Designing an antibody Fv against a cupin type-2 domain-containing protein

The target is a cupin type-2 domain-containing protein from Pseudomonadota, possibly a single domain of it: MQNETINLKQHLAAIKEYWQPEIINRHGFQFHLVKLLGDYGWHTHGYSDKVLFAVEGDMAVDFADGGSMTIREGEMAVVPKSVSHRPRSENGCSLVLIELSDPSEAV

The starting binder is an antibody Fv: VH: EVQLVESGAEVKKPGSSVKVSCKASGGSLRYDANSWVRQAPGQGLEWMGRIELLYRSIRYAQKFQGRVTITADESTSTAYMELSSLRSEDTAVYYCARSLTGKPPSILHYWGQGTTVTVSS VL: QSALTQPASVSGSLGQSVTISCTGTSSVVGGGLSVSWYQQHPGKAPNLMIYDTKRASGVSNRFSGSKSGNTASLTISGLQAEDEADYYCSSVTRDDLLVFGGGTKLTVL

Computed backbone of the complex, before any changes:
């Protein structure tokens, strides 16, 4: 089962609920395909850095120091592990979140 | 509909540890955030910490850092809170609480019935 | 010291309205104050009433939440006897730590 592609737009279009990712595991990577709308609130992730790639629409990420970044359609950014942040999207964003798989969860 | 059922009441001696369990029916232990909140007799609510399995995130209130350990077991849909080095002021009702999938993790939509822990001196 | 300040008690007569305030510090307010409200009857677990300005499922429209500046407010209109309880606000600091206010005892006269 090699060379299988994943159509991100097709998968994201099938998602019906915001903030509830479809999770795909491939060779030590975990992909969260998710739609965002509104404000998730402050949270932290502790296992690995996460790459955020905006497939459609825009999002913002706030940080505890008062800083903020905007990730526009077709852009990506990294949120480091153990950093408190606040993801939000006023008008909606279809996102791929990429991280390393937890070895205890790997097949 | 999520229902949270906590383990039974406990009487402990100072210096010992307690581990409270919280078994869920409904919801998703992976996608929901699981918080622990305690309430000493006649006192207010005090957040102890939270675990979010989806994001591999564990947060502890400063007051409990070093004494509290929060874990979860997806296979049994059970969250745990262990508090060590117990003192008489740890006498309280210990609640588990859970977010709703797709909502912010610190909004506590569901609550267990509470577990009374008594630390006798 | 709590990062959220509530009055220790409030009272109102049947059928009247009361407002309970919850004032945050800069660590809570500066990130866009988002406050949840919980009701607790004696001997019972807390129950979510309001998150931000939205009512939780099954909560009467007599309960409403609002915010202005660094203060959130819970307003209960048409007071009923069963509204007599303790009320807690909560929010999240920029460091991703949940905090509760000290609680407010509502007495219905």
């Amino acid at each position: 089962m090699q060379n299988e592609t994943i159509n991100l737009k097709q998968h994201l279009a099938a998602i019906k609920e915001y903030w509830q990712p479809e999770i795909i595991n491939r060779h030590g990577f975990q992909f969260h395909l998710v739609k965002l709308l509104g404000d998730y609130g402050w949270h932290t992730h502790g296992y690995s850095d996460k790459v955020l790639f905006a497939v459609e629409g825009d999002m913002a990420v706030d940080f505890a120091d008062g800083g903020s970044m905007t990730i526009r359609e077709g852009e990506m950014a990294v949120v480091p592990k153990s950093v408190s942040h606040r993801p939000r999207s006023e008008n909606g964003c279809s996102l791929v979140l990429i991280e390393l798989s937890d070895p205890s969860e790997a097949v | 509909e999520v229902q949270l059922v906590e383990s039974g009441a406990e009487v402990k001696k100072p210096g010992s540890s307690v581990k409270v369990s919280c078994k869920a029916s409904g919801g998703s232990l992976r996608y929901d955030a699981n918080s622990w909140v305690r309430q000493a007799p006649g006192q207010g609510l005090e957040w102890m910490g939270r675990i979010e399995l989806l994001y591999r995130s564990i947060r502890y209130a400063q007051k409990f850092q070093g004494r509290v350990t929060i874990t979860a077991d997806e296979s049994t849909s059970t969250a745990y809170m262990e508090l060590s080095s117990l003192r008489s002021e740890d006498t309280a009702v210990y609640y588990c609480a859970r977010s709703l999938t797709g909502k912010p993790p610190s909004i506590l939509h569901y609550w267990g019935q509470g577990t009374t822990v008594t630390v006798s001196s | 010291q709590s990062a959220l300040t509530q009055p220790a008690s409030v009272s109102g007569s049947l059928g009247q309205s009361v407002t309970i305030s919850c004032t945050g510090t800069s660590s809570v307010v500066g990130g866009g104050l988002s406050v949840s409200w919980y009701q607790q009857h004696p001997g019972k677990a807390p129950n979510l009433m309001i998150y931000d300005t939205k009512r939780a499922s099954g909560v009467s429209n007599r309960f409403s939440g609002s915010k202005s500046g660094n203060t959130a407010s819970l307003t209960i209109s048409g007071l009923q006897a069963e509204d007599e309880a303790d009320y807690y606000c909560s929010s999240v600091t920029r460091d991703d730590l949940l905090v509760f206010g000290g609680g407010t005892k509502l007495t219905v006269l």

Binder residues carry H: for the heavy chain or L: for the light chain, and target residues have no prefix. Numbering is sequential along each chain. All structures and binding outcomes here are computed, not measured.

The site centers on a target loop rich in aromatic rings, running from Tyr40 to Tyr47. In CDR-H2, H:Tyr55 lies against His43 and His45, and H:Arg56 against Tyr47. CDR-H3 meets Tyr40, while CDR-L3 gathers around Trp42 and hydrogen-bonds to Thr44. Outside this loop, H:Tyr31 and H:Leu54 cover Pro21.

The first candidate carries L:Thr93→Ser, after which the predicted affinity is about the same. Either side chain only grazes Trp42, so the threonine methyl group probably contributes little. The starting design remains the current lead.

For H:Pro105→Lys, no appreciable effect on affinity is expected. The CDR-H3 proline rests on Tyr40, whereas lysine lies along His43 and hydrogen-bonds to the Trp42 backbone. The new contacts may simply offset the old, and the mutation is not kept.

Upon H:Arg30→Tyr, H:Leu54→Gly, H:Gly102→Pro and L:Gly32→Gln, the complex is predicted to form far less readily. In the current lead, H:Arg30 pairs with Glu105 and H:Leu54 contacts Pro21 and His32. H:Gly102 skims Tyr18, Trp19 and Gln20, and L:Gly32 brushes Arg86. The candidate cannot be placed reliably on the target, so its contacts are unknown. Removing the leucine side chain or replacing flexible glycines could be costly, but no single mutation can be blamed.

After H:Arg30→Phe and H:Pro105→Val, the modelled affinity is essentially unchanged. Phenylalanine trades the Glu105 salt bridge for nonpolar contact with Ile23, and valine only just reaches Tyr40. Both positions appear tolerant, although opposing effects could cancel. Neither mutation is retained.

The expected effect of H:Arg30→Lys on affinity is negligible. Lysine preserves the positive charge in CDR-H1 but finds no lasting partner on the target. This suggests that the Glu105 salt bridge is worth little, as is common when water competes for charged groups. The starting design still leads.

Upon H:Tyr55→Trp and L:Arg94→Val, the complex is predicted to form more readily, and this candidate becomes the current lead. The tyrosine contacts His43 and His45 and shares a backbone hydrogen bond with Gly46. Tryptophan instead packs against Tyr40, His43 and Leu97 and hydrogen-bonds to Tyr40. Its broad indole ring, with an NH donor, plausibly suits these aromatic yet polar surroundings.

In CDR-L3, valine gives up arginine's hydrogen bond to the Ala64 backbone but keeps the packing against Trp42 and Ala64 and the backbone bond to Ser84. Elsewhere, H:Glu52 gains a hydrogen bond to Tyr40 and H:Arg56 reaches Glu99. Because the mutations arrive together, the credit belongs to the pair.

After H:Ser57→Leu, H:Arg59→Gln, H:Gly102→Lys and L:Asp96→Thr, the predicted affinity is far lower, and no dependable binding geometry emerges. In the current lead, H:Ser57 and L:Asp96 hydrogen-bond to both the backbone and side chain of Thr44, and H:Arg59 leans on it. H:Gly102 lightly meets Tyr18 and Trp19. Disruption around Thr44 is a reasonable inference, since a leucine side chain cannot hydrogen-bond, but the added bulk at H:102 may also matter.

The computed effect of H:Leu54→Ile on affinity is beneficial, and the mutation joins the current lead. Leucine at this stage packs only against Pro21, whereas isoleucine spans Pro21 and Ile23. Branching nearer the backbone seems to fit this hydrophobic patch better.

The neighboring residues also adjust, which may contribute. H:Glu52 gains a hydrogen bond to His43, and H:Trp55 exchanges packing with Tyr40 for packing with Pro21. H:Arg56 gains a hydrogen bond to Tyr47 while losing its Gly46 backbone bond and its Glu99 contact.

Upon H:Leu29→Phe, H:Asp32→Ser, H:Thr101→Pro and L:Ser34→Ala, the modelled complex forms more readily, and all four are carried forward. The contacts do not explain the gain. Proline at H:101 touches Gln20 more lightly than threonine does, and the other positions have no persistent target contact before or after. An effect on the shape or rigidity of the binder's loops is possible but unproven.

After H:Arg56→Ile, the predicted affinity is lower. In the current lead, this arginine packs against Tyr47 and Glu99, forms a salt bridge with Glu99, and hydrogen-bonds to Tyr47 and the backbones of Leu100 and Ser101. Isoleucine retains only the Tyr47 packing. The position therefore appears to need reach and a charged, hydrogen-bonding tip, and arginine stays.

The expected effect on affinity of H:Trp55→Tyr with L:Val94→Arg, which restores the starting residues, is detrimental. Tyrosine keeps contact with Pro21, His43 and His45 and bonds to the Trp19 backbone, but it lacks tryptophan's His32 packing and Tyr40 hydrogen bond. Arginine at L:94 makes the same contacts as valine. This points toward H:55 as the more influential position, though neither mutation is tested alone. The current lead is kept.

Upon H:Ser57→Ala, H:Arg59→Tyr, L:Thr93→Arg and L:Asp96→Asn, the complex is predicted to form less readily. Alanine loses serine's bond to the Thr44 backbone. Asparagine stays against Trp42 and bonds to its backbone, but gives up aspartate's contacts with His43, Thr44 and Ser84. L:Arg93, like the threonine, only grazes Trp42.

H:Tyr59 does settle against Thr44 and bond to its backbone, apparently without making up the difference. H:Glu52 also loses its bond to Tyr40, and L:Val92 its packing with Trp42. The polar network around Thr44 again seems important, and the candidate is set aside.

After H:Glu52→Tyr, the computed affinity is far lower. The CDR-H2 glutamate hydrogen-bonds to both Tyr40 and His43, while tyrosine holds only Tyr40. As the sole mutation, it accounts for the loss. A compact carboxylate probably bridges these target side chains in a way that a bulky, neutral phenol cannot.

For L:Val92→Ile, no real effect on affinity is expected. Both branched side chains sit against Trp42, and the extra carbon finds no new partner. Valine remains in the current lead.

Upon H:Tyr31→Leu, H:Glu52→Ser, H:Trp55→Leu and H:Arg56→Trp, the modelled complex forms far less readily, and the binder shifts on the target. H:Leu31 loses tyrosine's hold on Gln20 and Pro21 and merely brushes Ile23. H:Ser52 makes no stable contact, and H:Leu55 keeps only His43. H:Trp56 lies against Tyr47 and shares a backbone bond with Gly46, but lacks arginine's links to Glu99, Leu100 and Ser101.

The disturbance reaches the light chain, where L:Val94 leaves Ala64 and L:Asp96 loses its packing and side-chain hydrogen bond with Thr44. The original heavy-chain residues probably act together to position the whole Fv.

After H:Glu52→Tyr and L:Val94→Phe, the predicted affinity is far lower. Phenylalanine reproduces valine's contacts with Trp42, Ala64 and Ser84. Tyrosine packs against and bonds to Tyr40, but again misses His43. In addition, H:Trp55 loses His43, L:Val92 loses Trp42 and L:Asp96 loses a bond to Thr44, although H:Arg59 gains packing there. Since H:Glu52→Tyr causes a large predicted loss alone, it could explain this result without any harm from phenylalanine.

For H:Arg59→Gln, essentially no effect on affinity is expected. Both residues lie at the edge of contact with Thr44, so the charge here seems dispensable. The mutation is not carried forward.

The best design overall combines H:Leu29→Phe, H:Asp32→Ser, H:Leu54→Ile, H:Tyr55→Trp, H:Thr101→Pro, L:Ser34→Ala and L:Arg94→Val. Its interface is modelled with confidence, and it is predicted to bind far better than the starting Fv.

Its sequence is: VH: EVQLVESGAEVKKPGSSVKVSCKASGGSFRYSANSWVRQAPGQGLEWMGRIELIWRSIRYAQKFQGRVTITADESTSTAYMELSSLRSEDTAVYYCARSLPGKPPSILHYWGQGTTVTVSS VL: QSALTQPASVSGSLGQSVTISCTGTSSVVGGGLAVSWYQQHPGKAPNLMIYDTKRASGVSNRFSGSKSGNTASLTISGLQAEDEADYYCSSVTVDDLLVFGGGTKLTVL

The predictions favor an interface carried by CDR-H2 and CDR-L3.The individual mutations discussed above span these loops and their neighbors.

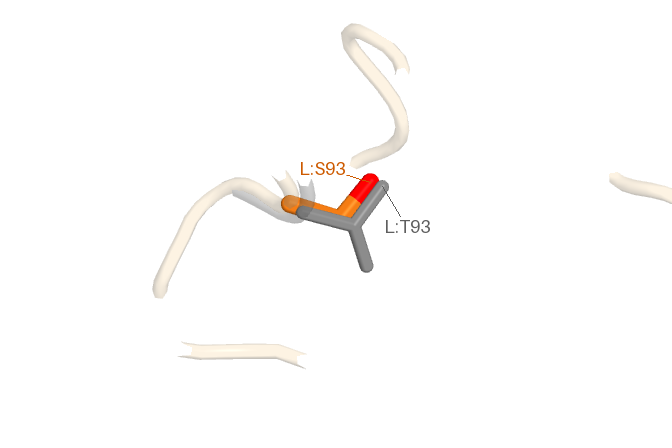
Close-up of L:Thr93→Ser, with the old side chain gray and the new one orange; target residues, blue in the close-ups, are here too distant to be drawn. Each close-up shows one of several predicted models, with close polar atoms joined by dashes; the description keeps to bonds found in a majority of the models.



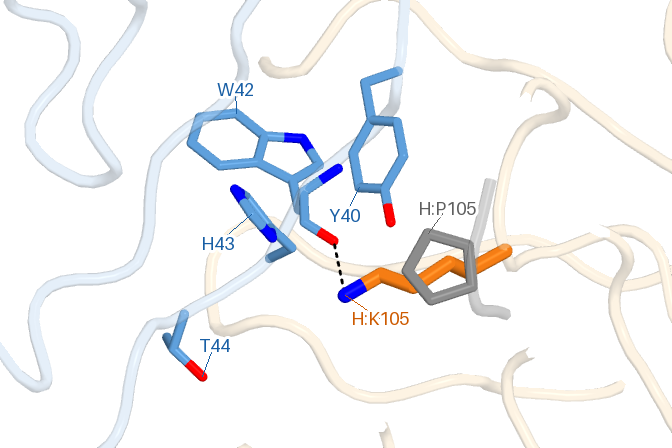
H:Pro105→Lys with Tyr40, Trp42, His43 and Thr44.



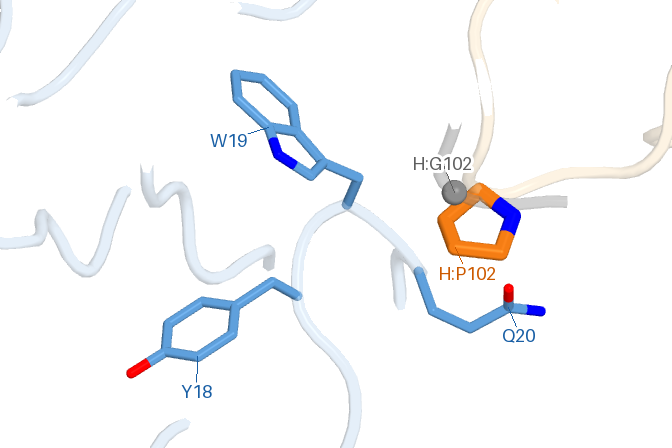
H:Gly102→Pro with Tyr18, Trp19 and Gln20.



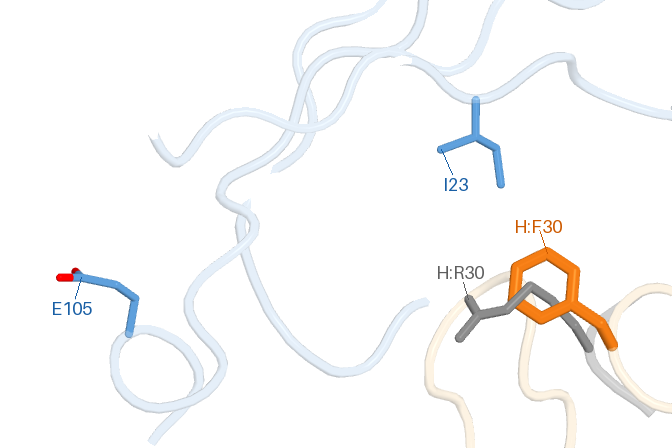
H:Arg30→Phe with Ile23 and Glu105.



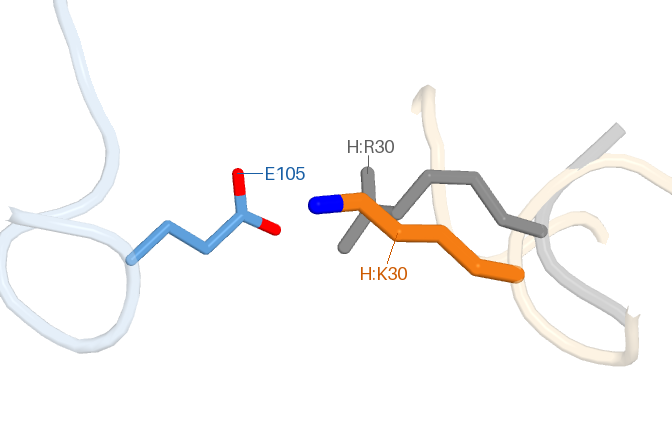
H:Arg30→Lys with Glu105.



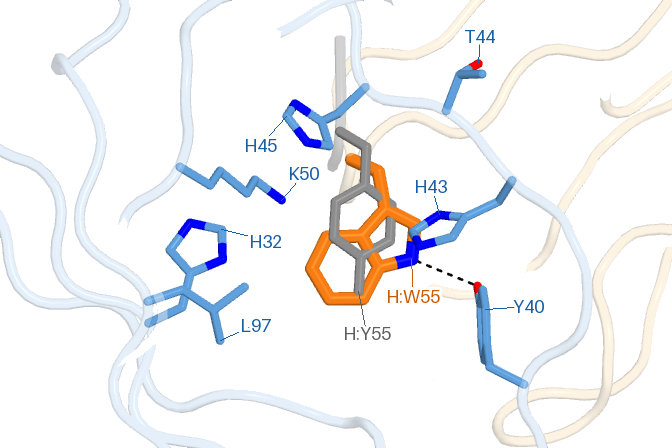
H:Tyr55→Trp with target residues including Tyr40, His43, His45 and Leu97.



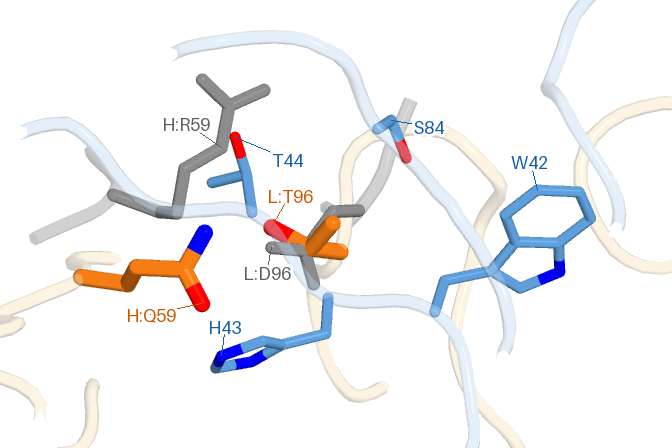
L:Asp96→Thr and H:Arg59→Gln with Trp42, His43, Thr44 and Ser84.



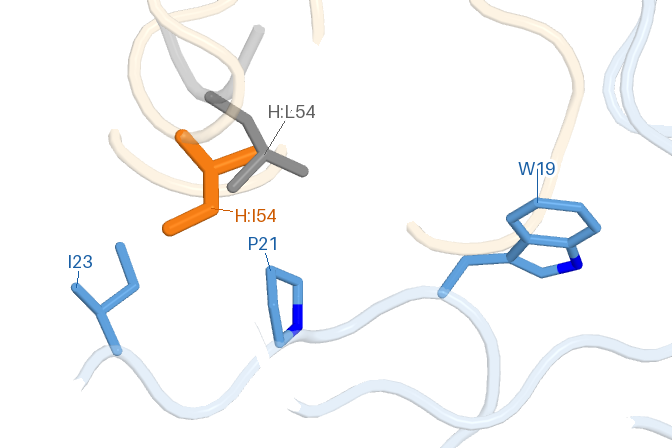
H:Leu54→Ile with Trp19, Pro21 and Ile23.



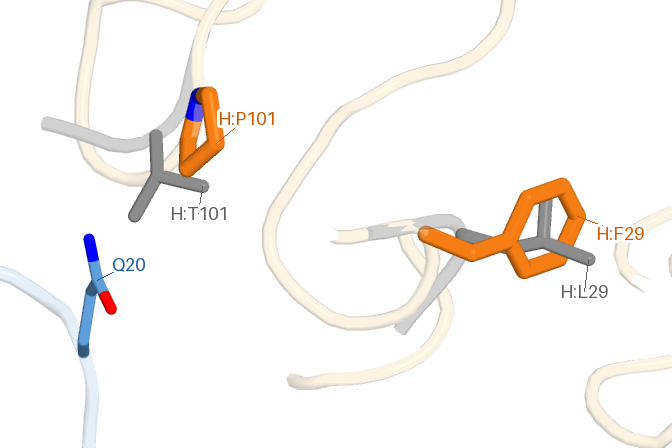
H:Thr101→Pro and H:Leu29→Phe with Gln20.



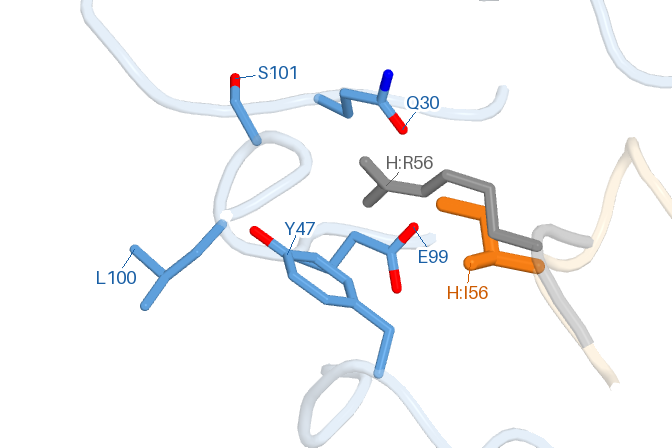
H:Arg56→Ile with Gln30, Tyr47, Glu99, Leu100 and Ser101.



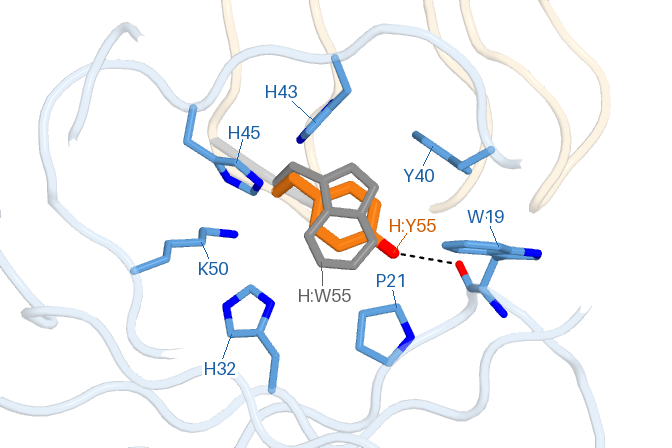
H:Trp55→Tyr with target residues including Trp19, His32, Tyr40 and His43.



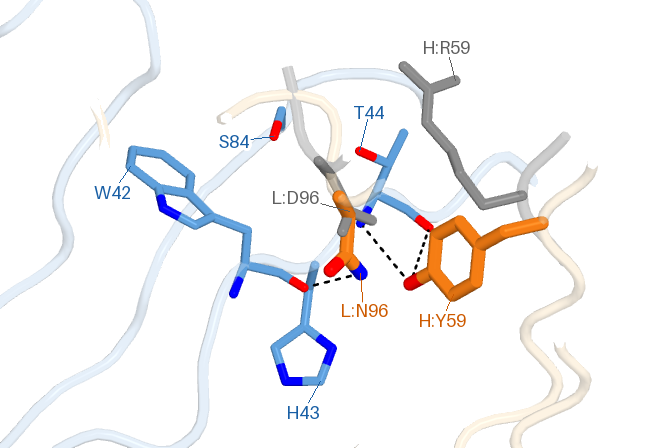
L:Asp96→Asn and H:Arg59→Tyr with Trp42, His43, Thr44 and Ser84.



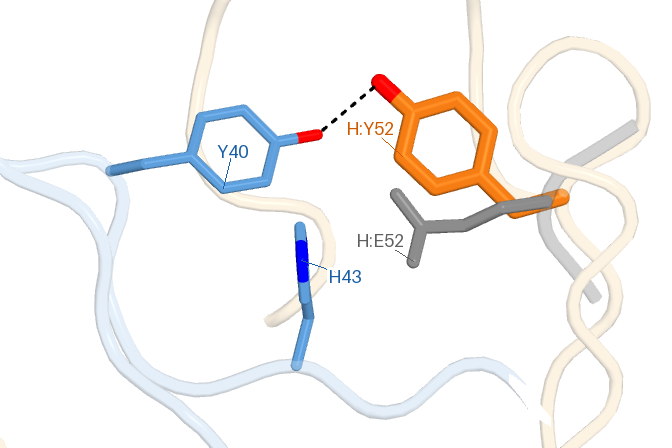
H:Glu52→Tyr with Tyr40 and His43.



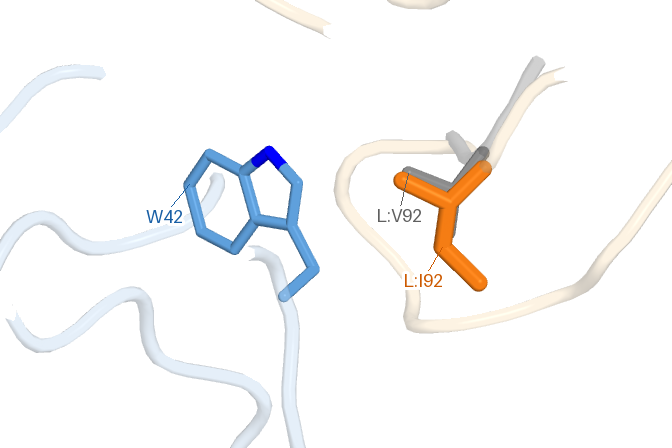
L:Val92→Ile with Trp42.



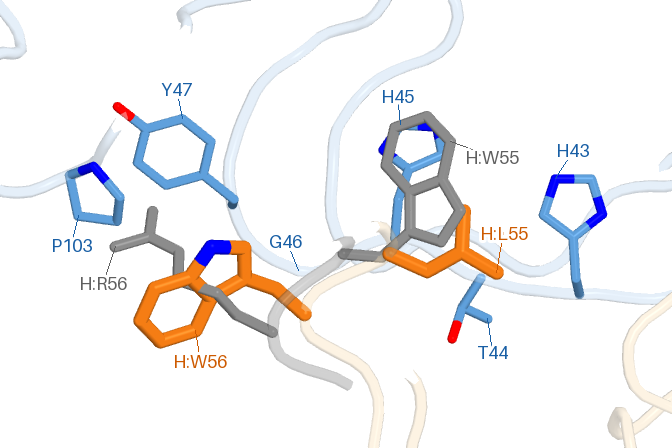
H:Arg56→Trp and H:Trp55→Leu with His43 through Tyr47, the old binder laid onto the new pose.



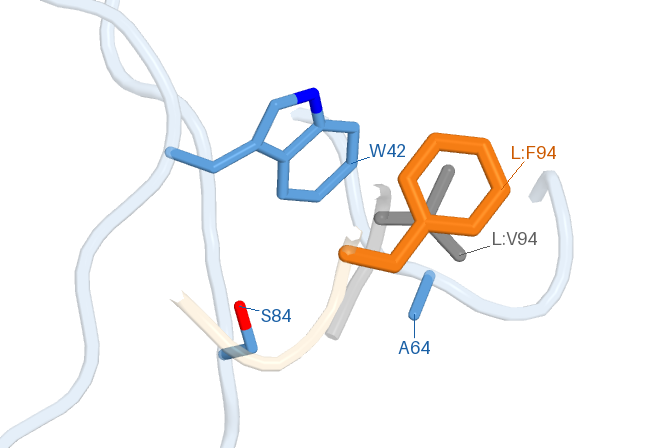
L:Val94→Phe with Trp42, Ala64 and Ser84.



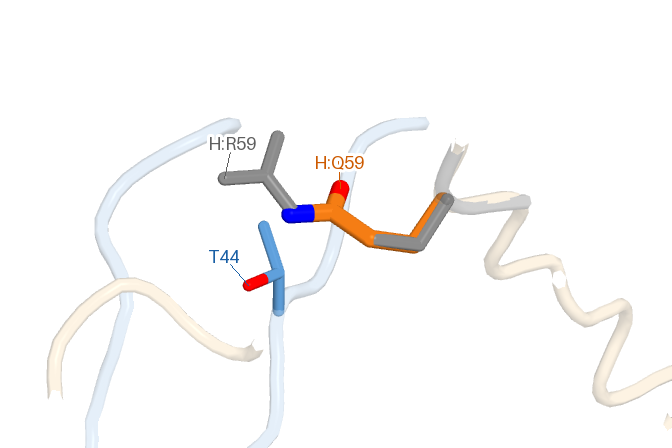
H:Arg59→Gln with Thr44.



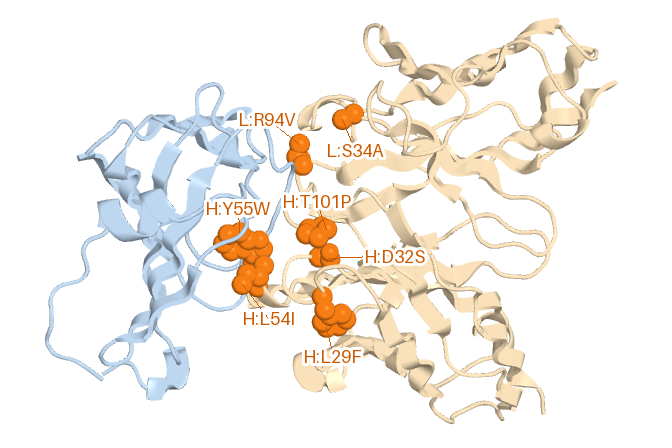
The whole final complex, with the target pale blue, the binder pale orange and side chains that differ from the start as orange spheres.

Against this target, the predictions most directly favor glutamate at H:52 to bridge Tyr40 and His43, isoleucine at H:54 to cover Pro21 and Ile23, and arginine at H:56 to engage Tyr47 and Glu99. On the weaker evidence of combined mutations, they favor tryptophan at H:55 among the target's histidines, tyrosine at H:31 against Gln20 and Pro21, and serine at H:57 with aspartate at L:96 around Thr44. Small branched side chains at L:92 and L:94 suffice against Trp42, while H:30, H:59, H:105 and L:93 tolerate some change. The predictions argue against tyrosine at H:52, a nonpolar replacement for H:Arg56, and combinations that strip the hydrogen bonds around Thr44.